# Fitting a nanobody to a Leptospira helix-turn-helix protein

Helices that mix oily and charged side chains pose a chemical problem: a binder gains by shielding nonpolar surface from water, but pays for any polar group it buries without a partner. Our target, a DNA-binding helix-turn-helix protein from Leptospira (possibly just one domain of it), presents such a surface. All structures and binding outcomes here are computed predictions, not measurements.

The target: MKSFRTHLKSKLKNEKFKEKFQEEKELINLSLELHDLREKKGLSQSELAKMAHVTQQQLSKIENGINCNLATFLKVCHALDLEVKVRSRKNIA

The starting nanobody: QVQLVESGGGPVEAGGSLRLSCAASGRTSSILLSAWFRQAPGKEREFLSVLLKGGRPFSIADSVKGRFTMSRDPAKITVYLQMNGLKPEDTAVYYCAALTPGRRFDWFYEEGYYDWGQGTQVTVSS

Numbering runs sequentially along each chain, without an antibody scheme. Every swap is made in the binder, and each mutant is compared with the parent sequence, the best design up to that point.

## L32W+L52F+F58G

In CDR1, binder Leu32 touches the target's own Leu32. In CDR2, Leu52 lies against target Glu24 and Ile28, while Phe58 contacts target Phe17, Phe21 and Glu24 and hydrogen-bonds through its backbone to Lys20. Following L32W+L52F+F58G, the binder is predicted to bind more weakly. No reliable pose emerges, so we cannot separate the two enlargements from the lost ring.

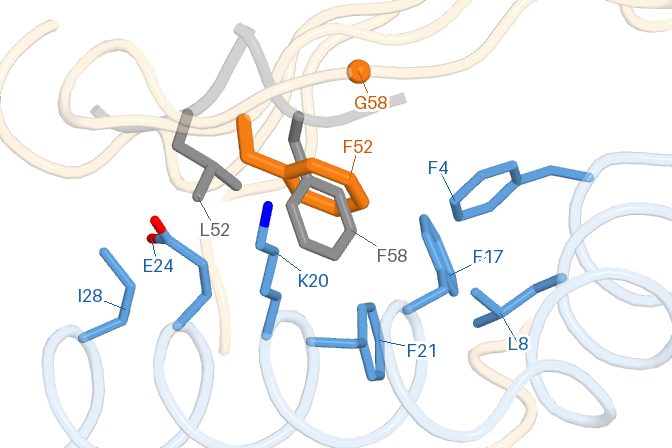
F58G and L52F near target Phe17, Phe21, Glu24 and Ile28, with old side chains gray, new ones orange and target residues blue. The close-ups each come from a single predicted structure, whose polar contacts are dashed; a bond that most other predictions lack is treated as absent in the text.

## L33I+F58Y+Y113S

Binder Leu33 and Tyr113 have no lasting contact with the target, whereas Phe58 rests on target Phe17, Phe21 and Glu24. The complex bearing these swaps is likely looser than the parent's. Its geometry is uncertain, and no single swap can be blamed.

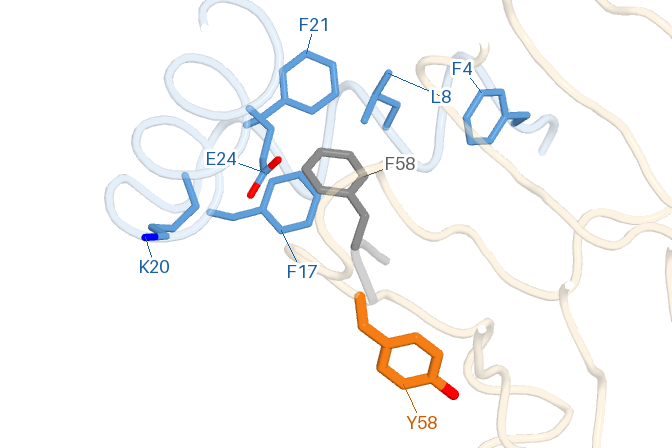
F58Y beside target Phe17, Lys20, Phe21 and Glu24.

## F58G

This mutant only removes the binder ring that meets target Phe17, Phe21 and Glu24. For the F58G variant, we'd expect binding to be much weaker than the parent's. There is no dependable pose, but glycine presumably leaves the target's nonpolar patch uncovered and makes the binder's backbone more flexible.

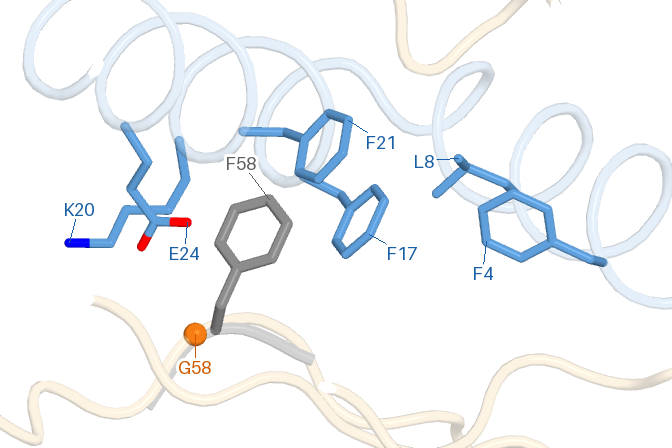
F58G with target Phe4, Leu8, Phe17 and Phe21.

## F105I

Binder Phe105, in CDR3, has no consistent partner on the target. F105I makes predicted binding stronger. Ile105 settles against target Ile28 and Asn29, while binder Glu110 gains a salt bridge to target Arg5 and binder Glu46 reaches target Met1. The compact, branched side chain probably fits this helix face better than a flat ring. F105I joins the parent sequence.

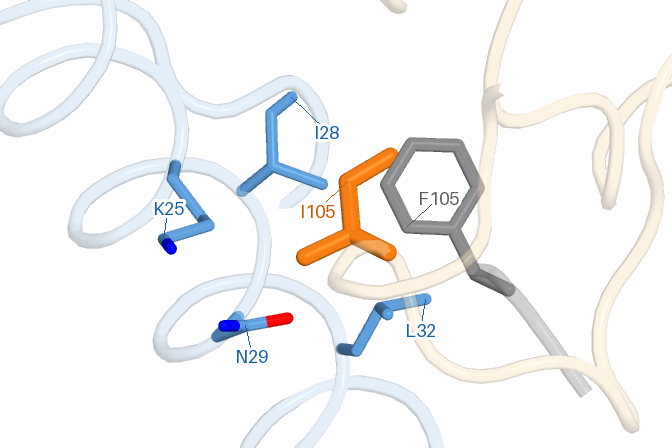
F105I beside target Lys25, Ile28, Asn29 and Leu32.

## F58Y

This swap adds a hydroxyl to the binder ring lying against target Phe17, Phe21 and Glu24. Following F58Y, the binder is predicted to bind far more weakly. The model finds no convincing arrangement; a polar tip may be costly in such oily surroundings.

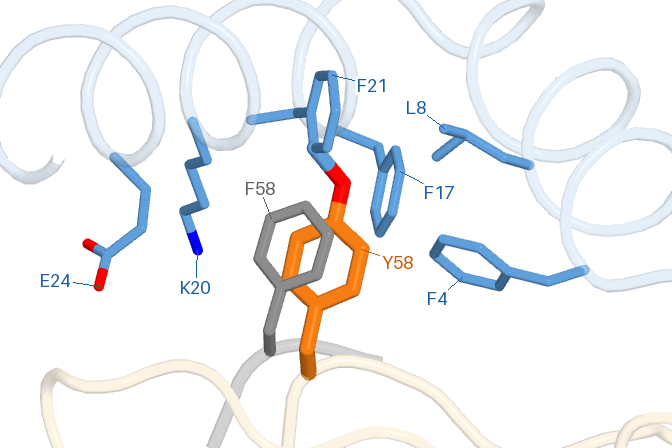
F58Y among target Phe4, Leu8, Phe17 and Phe21.

## L52F+K53R+I105Y

In the parent sequence, Leu52 touches target Glu24, Lys53 touches target Glu63 and Asn64, and Ile105 touches target Ile28 and Asn29. The complex with this triple mutant is likely much looser than with the parent.

Phe52 reaches target Phe21, Glu24 and Ile28, but Arg53 keeps only Asn64 and Tyr105 only Asn29. Binder Arg56 also loses its hydrogen bond to the backbone of target Asn64. The larger side chains may shift the fit, though their effects cannot be untangled.

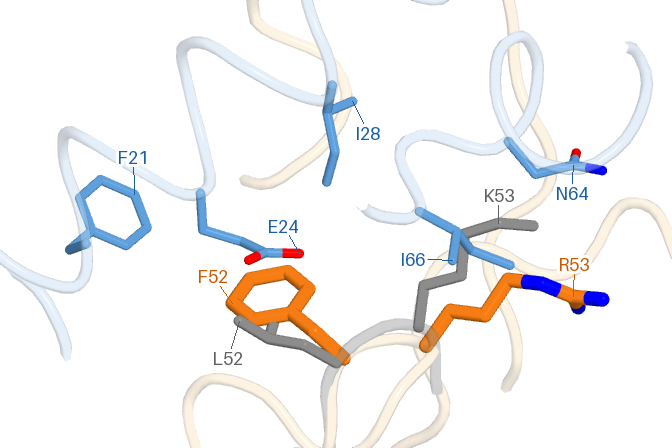
K53R and L52F near target Phe21, Glu24, Ile28 and Asn64, with the old binder laid onto the new pose.

## S59H

Binder Ser59 hydrogen-bonds to target His7. For the S59H variant, we'd expect far weaker binding than the parent's. No trustworthy pose results, but a bulky imidazole plausibly cannot reproduce a bond made by a small hydroxyl.

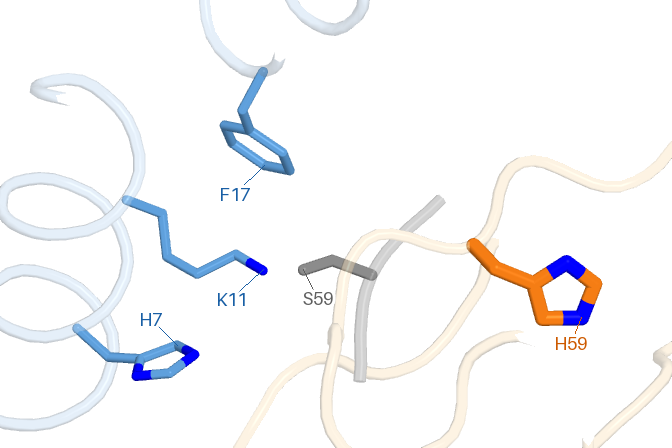
S59H near target His7, Lys11 and Phe17.

## K53R+Y109R

Binder Lys53 lies against target Glu63 and Asn64, and binder Tyr109 against target Phe4, Arg5 and Leu8. K53R+Y109R makes computed binding stronger.

Arg53 stretches across target Ile28, Leu32 and Asn64 and hydrogen-bonds to the backbone of Glu63. Arg109 holds no regular contact, while binder Ser29 gains a hydrogen bond to target His35. Arginine's reach and hydrogen-bond donors may suit position 53, but K53R also appeared in the unfavorable triple mutant, so neither swap earns sole credit. Both are carried forward.

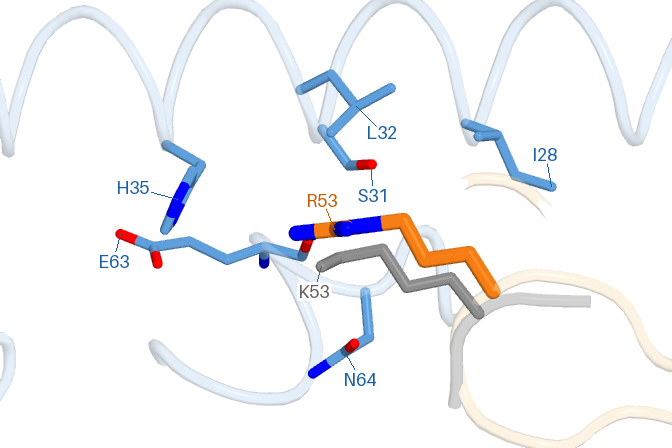
K53R with target Ile28, Leu32, Glu63 and Asn64.

## R53Y

Binder Arg53 now spans target Ile28, Leu32 and Asn64 and bonds to the Glu63 backbone. Following R53Y, the binder is expected to bind much more weakly. Its placement becomes uncertain. A rigid, neutral ring probably cannot follow the path of a flexible, positive side chain.

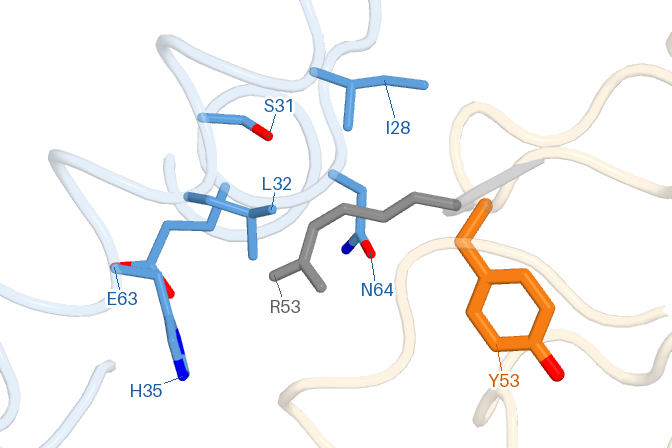
R53Y near target Ile28, Leu32, Glu63 and Asn64, with the variant laid onto the earlier design's pose.

## G54N+G102S+R103G

Binder Gly54 only grazes target Asn64, and binder Gly102 and Arg103 make no persistent contact. The complex bearing these swaps is likely tighter than the parent's.

Asn54 hydrogen-bonds to target Glu24 and pairs backbone to backbone with target Asn64, linking two stretches of the target. Binder Ser29 adds bonds to target His35 and Glu39. Asn54 is the visible candidate, but Ser102 and Gly103, still without contacts, could help by reshaping CDR3. All three enter the parent sequence.

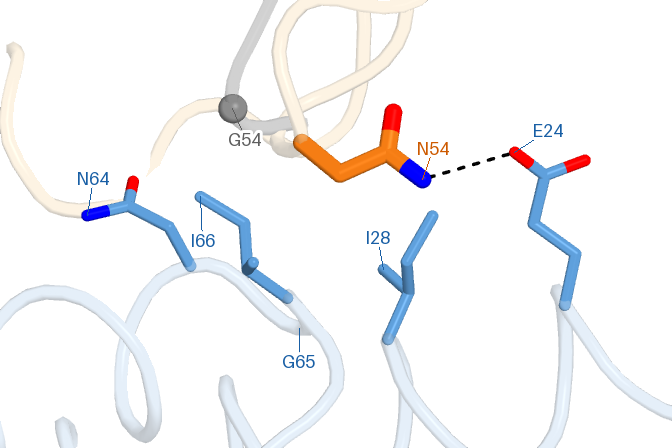
G54N beside target Glu24, Ile28, Asn64 and Gly65.

## W107D

Binder Trp107 covers target Phe21, Lys25 and Ile28 and hydrogen-bonds to Asn29. For the W107D variant, we'd expect binding to be far weaker than the parent's. Asp107 merely brushes target Leu8, and binder Ser29 loses hydrogen bonds to target His35 and Glu39. Despite the nearby target lysine, a short carboxylate seems a poor substitute for a broad, mostly nonpolar indole.

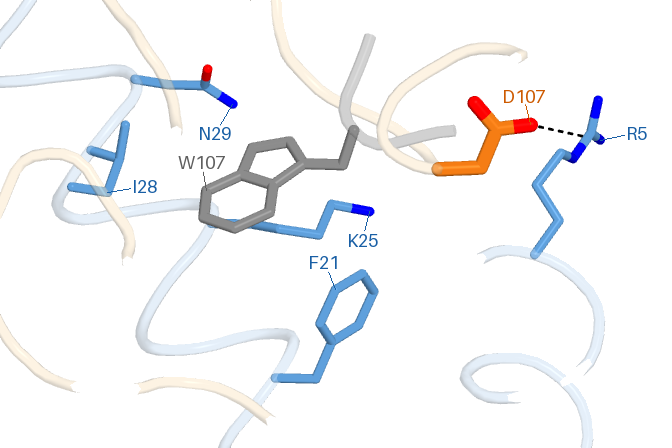
W107D with target Phe21, Lys25, Ile28 and Asn29.

## F58Y

In the current parent sequence, Phe58 nestles among target Phe4, Leu8, Phe17 and Phe21. F58Y makes modelled binding weaker. Tyr58 retains only Phe17 from that cluster and hydrogen-bonds to target Glu24. The bond from binder Ser59 to target His7 and the salt bridge from binder Glu110 to target Arg5 both disappear. The hydroxyl may draw the ring out toward a polar partner, so a new hydrogen bond need not be a net gain.

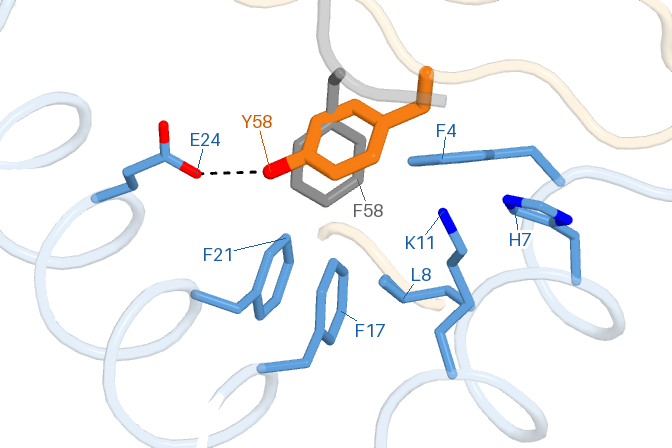
F58Y with target Phe4, Leu8, Phe17, Phe21 and Glu24.

## S29D+S30N+F58L

Binder Ser29 hydrogen-bonds to target His35 and Glu39, Ser30 skims that same helix, and Phe58 fills the target's nonpolar cluster. Following S29D+S30N+F58L, the binder is predicted to bind about as strongly as before.

Asp29 and Asn30 both bond to target His35, although Asp29 sits close to the like-charged Glu39. Leu58 keeps target Phe17 and Phe21 but not Phe4 or Leu8. Gains and losses may cancel, yet position 58 apparently accepts a nonpolar side chain without a ring. The parent sequence stays unchanged.

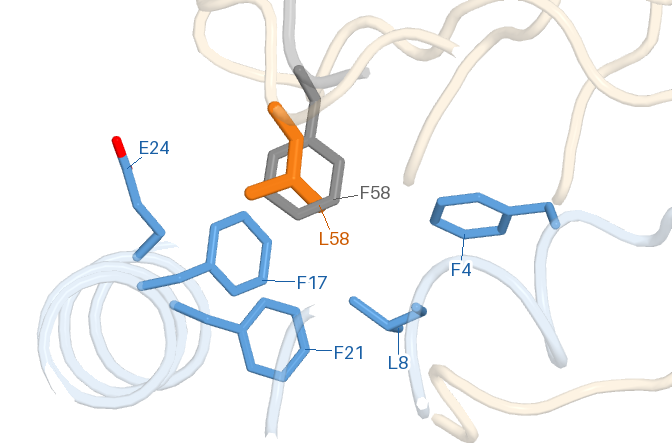
F58L among target Phe4, Leu8, Phe17 and Phe21.

## L52F+S59D

Binder Leu52 rests on target Glu24 and Ile28, and binder Ser59 bonds to target His7. The complex bearing L52F+S59D is likely much looser than the parent's. With no credible pose, either the added bulk or the new charge could be responsible.

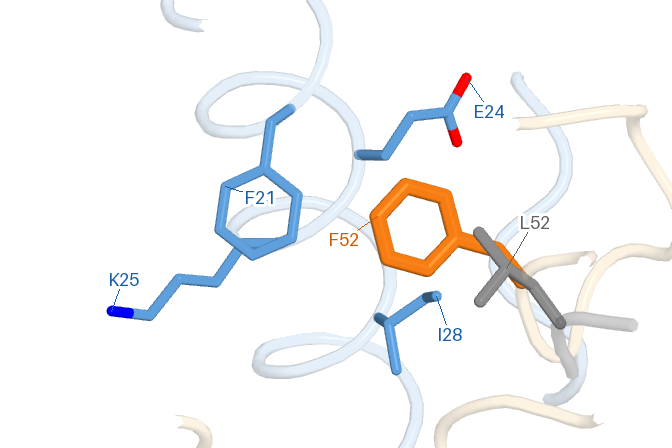
L52F near target Phe21, Glu24, Lys25 and Ile28.

## P101G

Binder Pro101 makes only glancing contact with target Leu32. For the P101G variant, we'd expect much weaker binding than the parent's. Gly101 is just as peripheral, but binder Leu52 loses target Ile28 and binder Phe58 loses target Leu8. Proline may brace CDR3 in a shape that supports the wider interface.

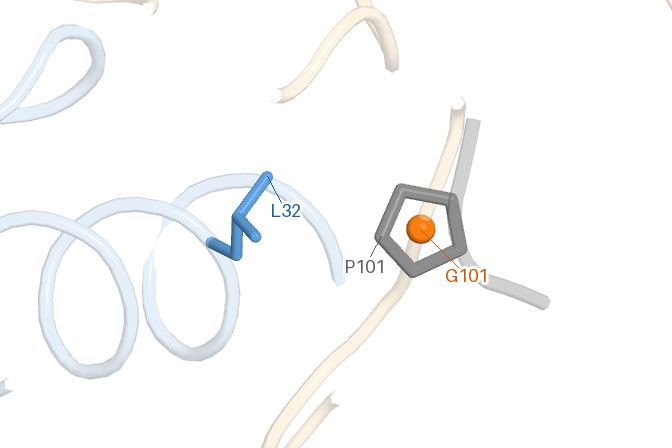
P101G beside target Leu32.

## Y114L

Binder Tyr114 lightly brushes target Phe4. Y114L makes predicted binding far weaker. Leu114 has no stable contact, binder Phe58 loses target Phe4, and binder Ser29 loses bonds to target His35 and Glu39. The local contact hardly explains so large a drop; the tyrosine may support the loop from within.

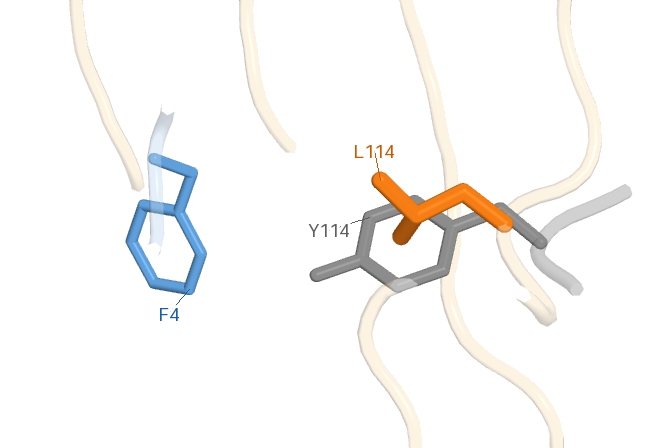
Y114L near target Phe4.

## The resulting design

The best design carries K53R+G54N+G102S+R103G+F105I+Y109R. It is predicted to bind far more strongly than the starting nanobody, with a confidently modelled interface.

Its sequence: QVQLVESGGGPVEAGGSLRLSCAASGRTSSILLSAWFRQAPGKEREFLSVLLRNGRPFSIADSVKGRFTMSRDPAKITVYLQMNGLKPEDTAVYYCAALTPSGRIDWFREEGYYDWGQGTQVTVSS

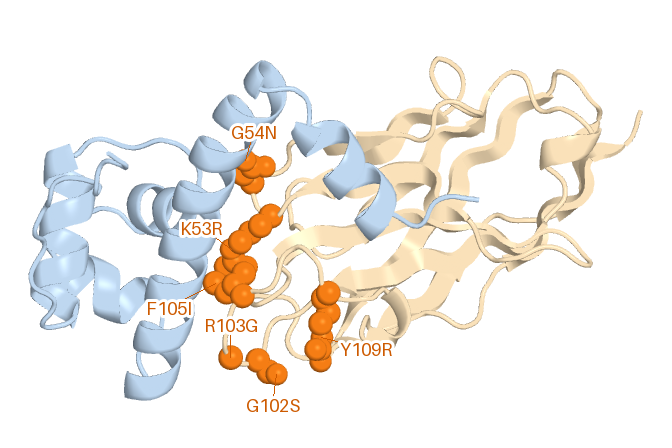
The final complex, with the target pale blue, the binder pale orange and side chains that differ from the start as orange spheres.

## What this target wants

The predictions favor nonpolar cover for target Phe4, Leu8, Phe17, Phe21 and Ile28. Binder position 58 wants an oily side chain: phenylalanine, or possibly leucine. Position 107 suits tryptophan's broad ring, and 105 prefers compact isoleucine. Binder Phe47, Val50, Leu52 and Phe108 complete this surface.

Around that core, the models favor well-matched polar groups: binder Ser59 for target His7, Arg53 for the Glu63 backbone, Asn54 for Glu24 and Asn64, and Ser29 for His35 and Glu39. Binder Arg56 and Glu110 form salt bridges with target Glu24 and Arg5, respectively.

They argue against glycine or tyrosine at binder position 58, tyrosine at 53, histidine at 59 and aspartate at 107. L52F and S59D appear only in unfavorable combinations, so they remain suspect. Binder Pro101 and Tyr114 are best kept, since even residues that scarcely reach the target can matter greatly to predicted binding.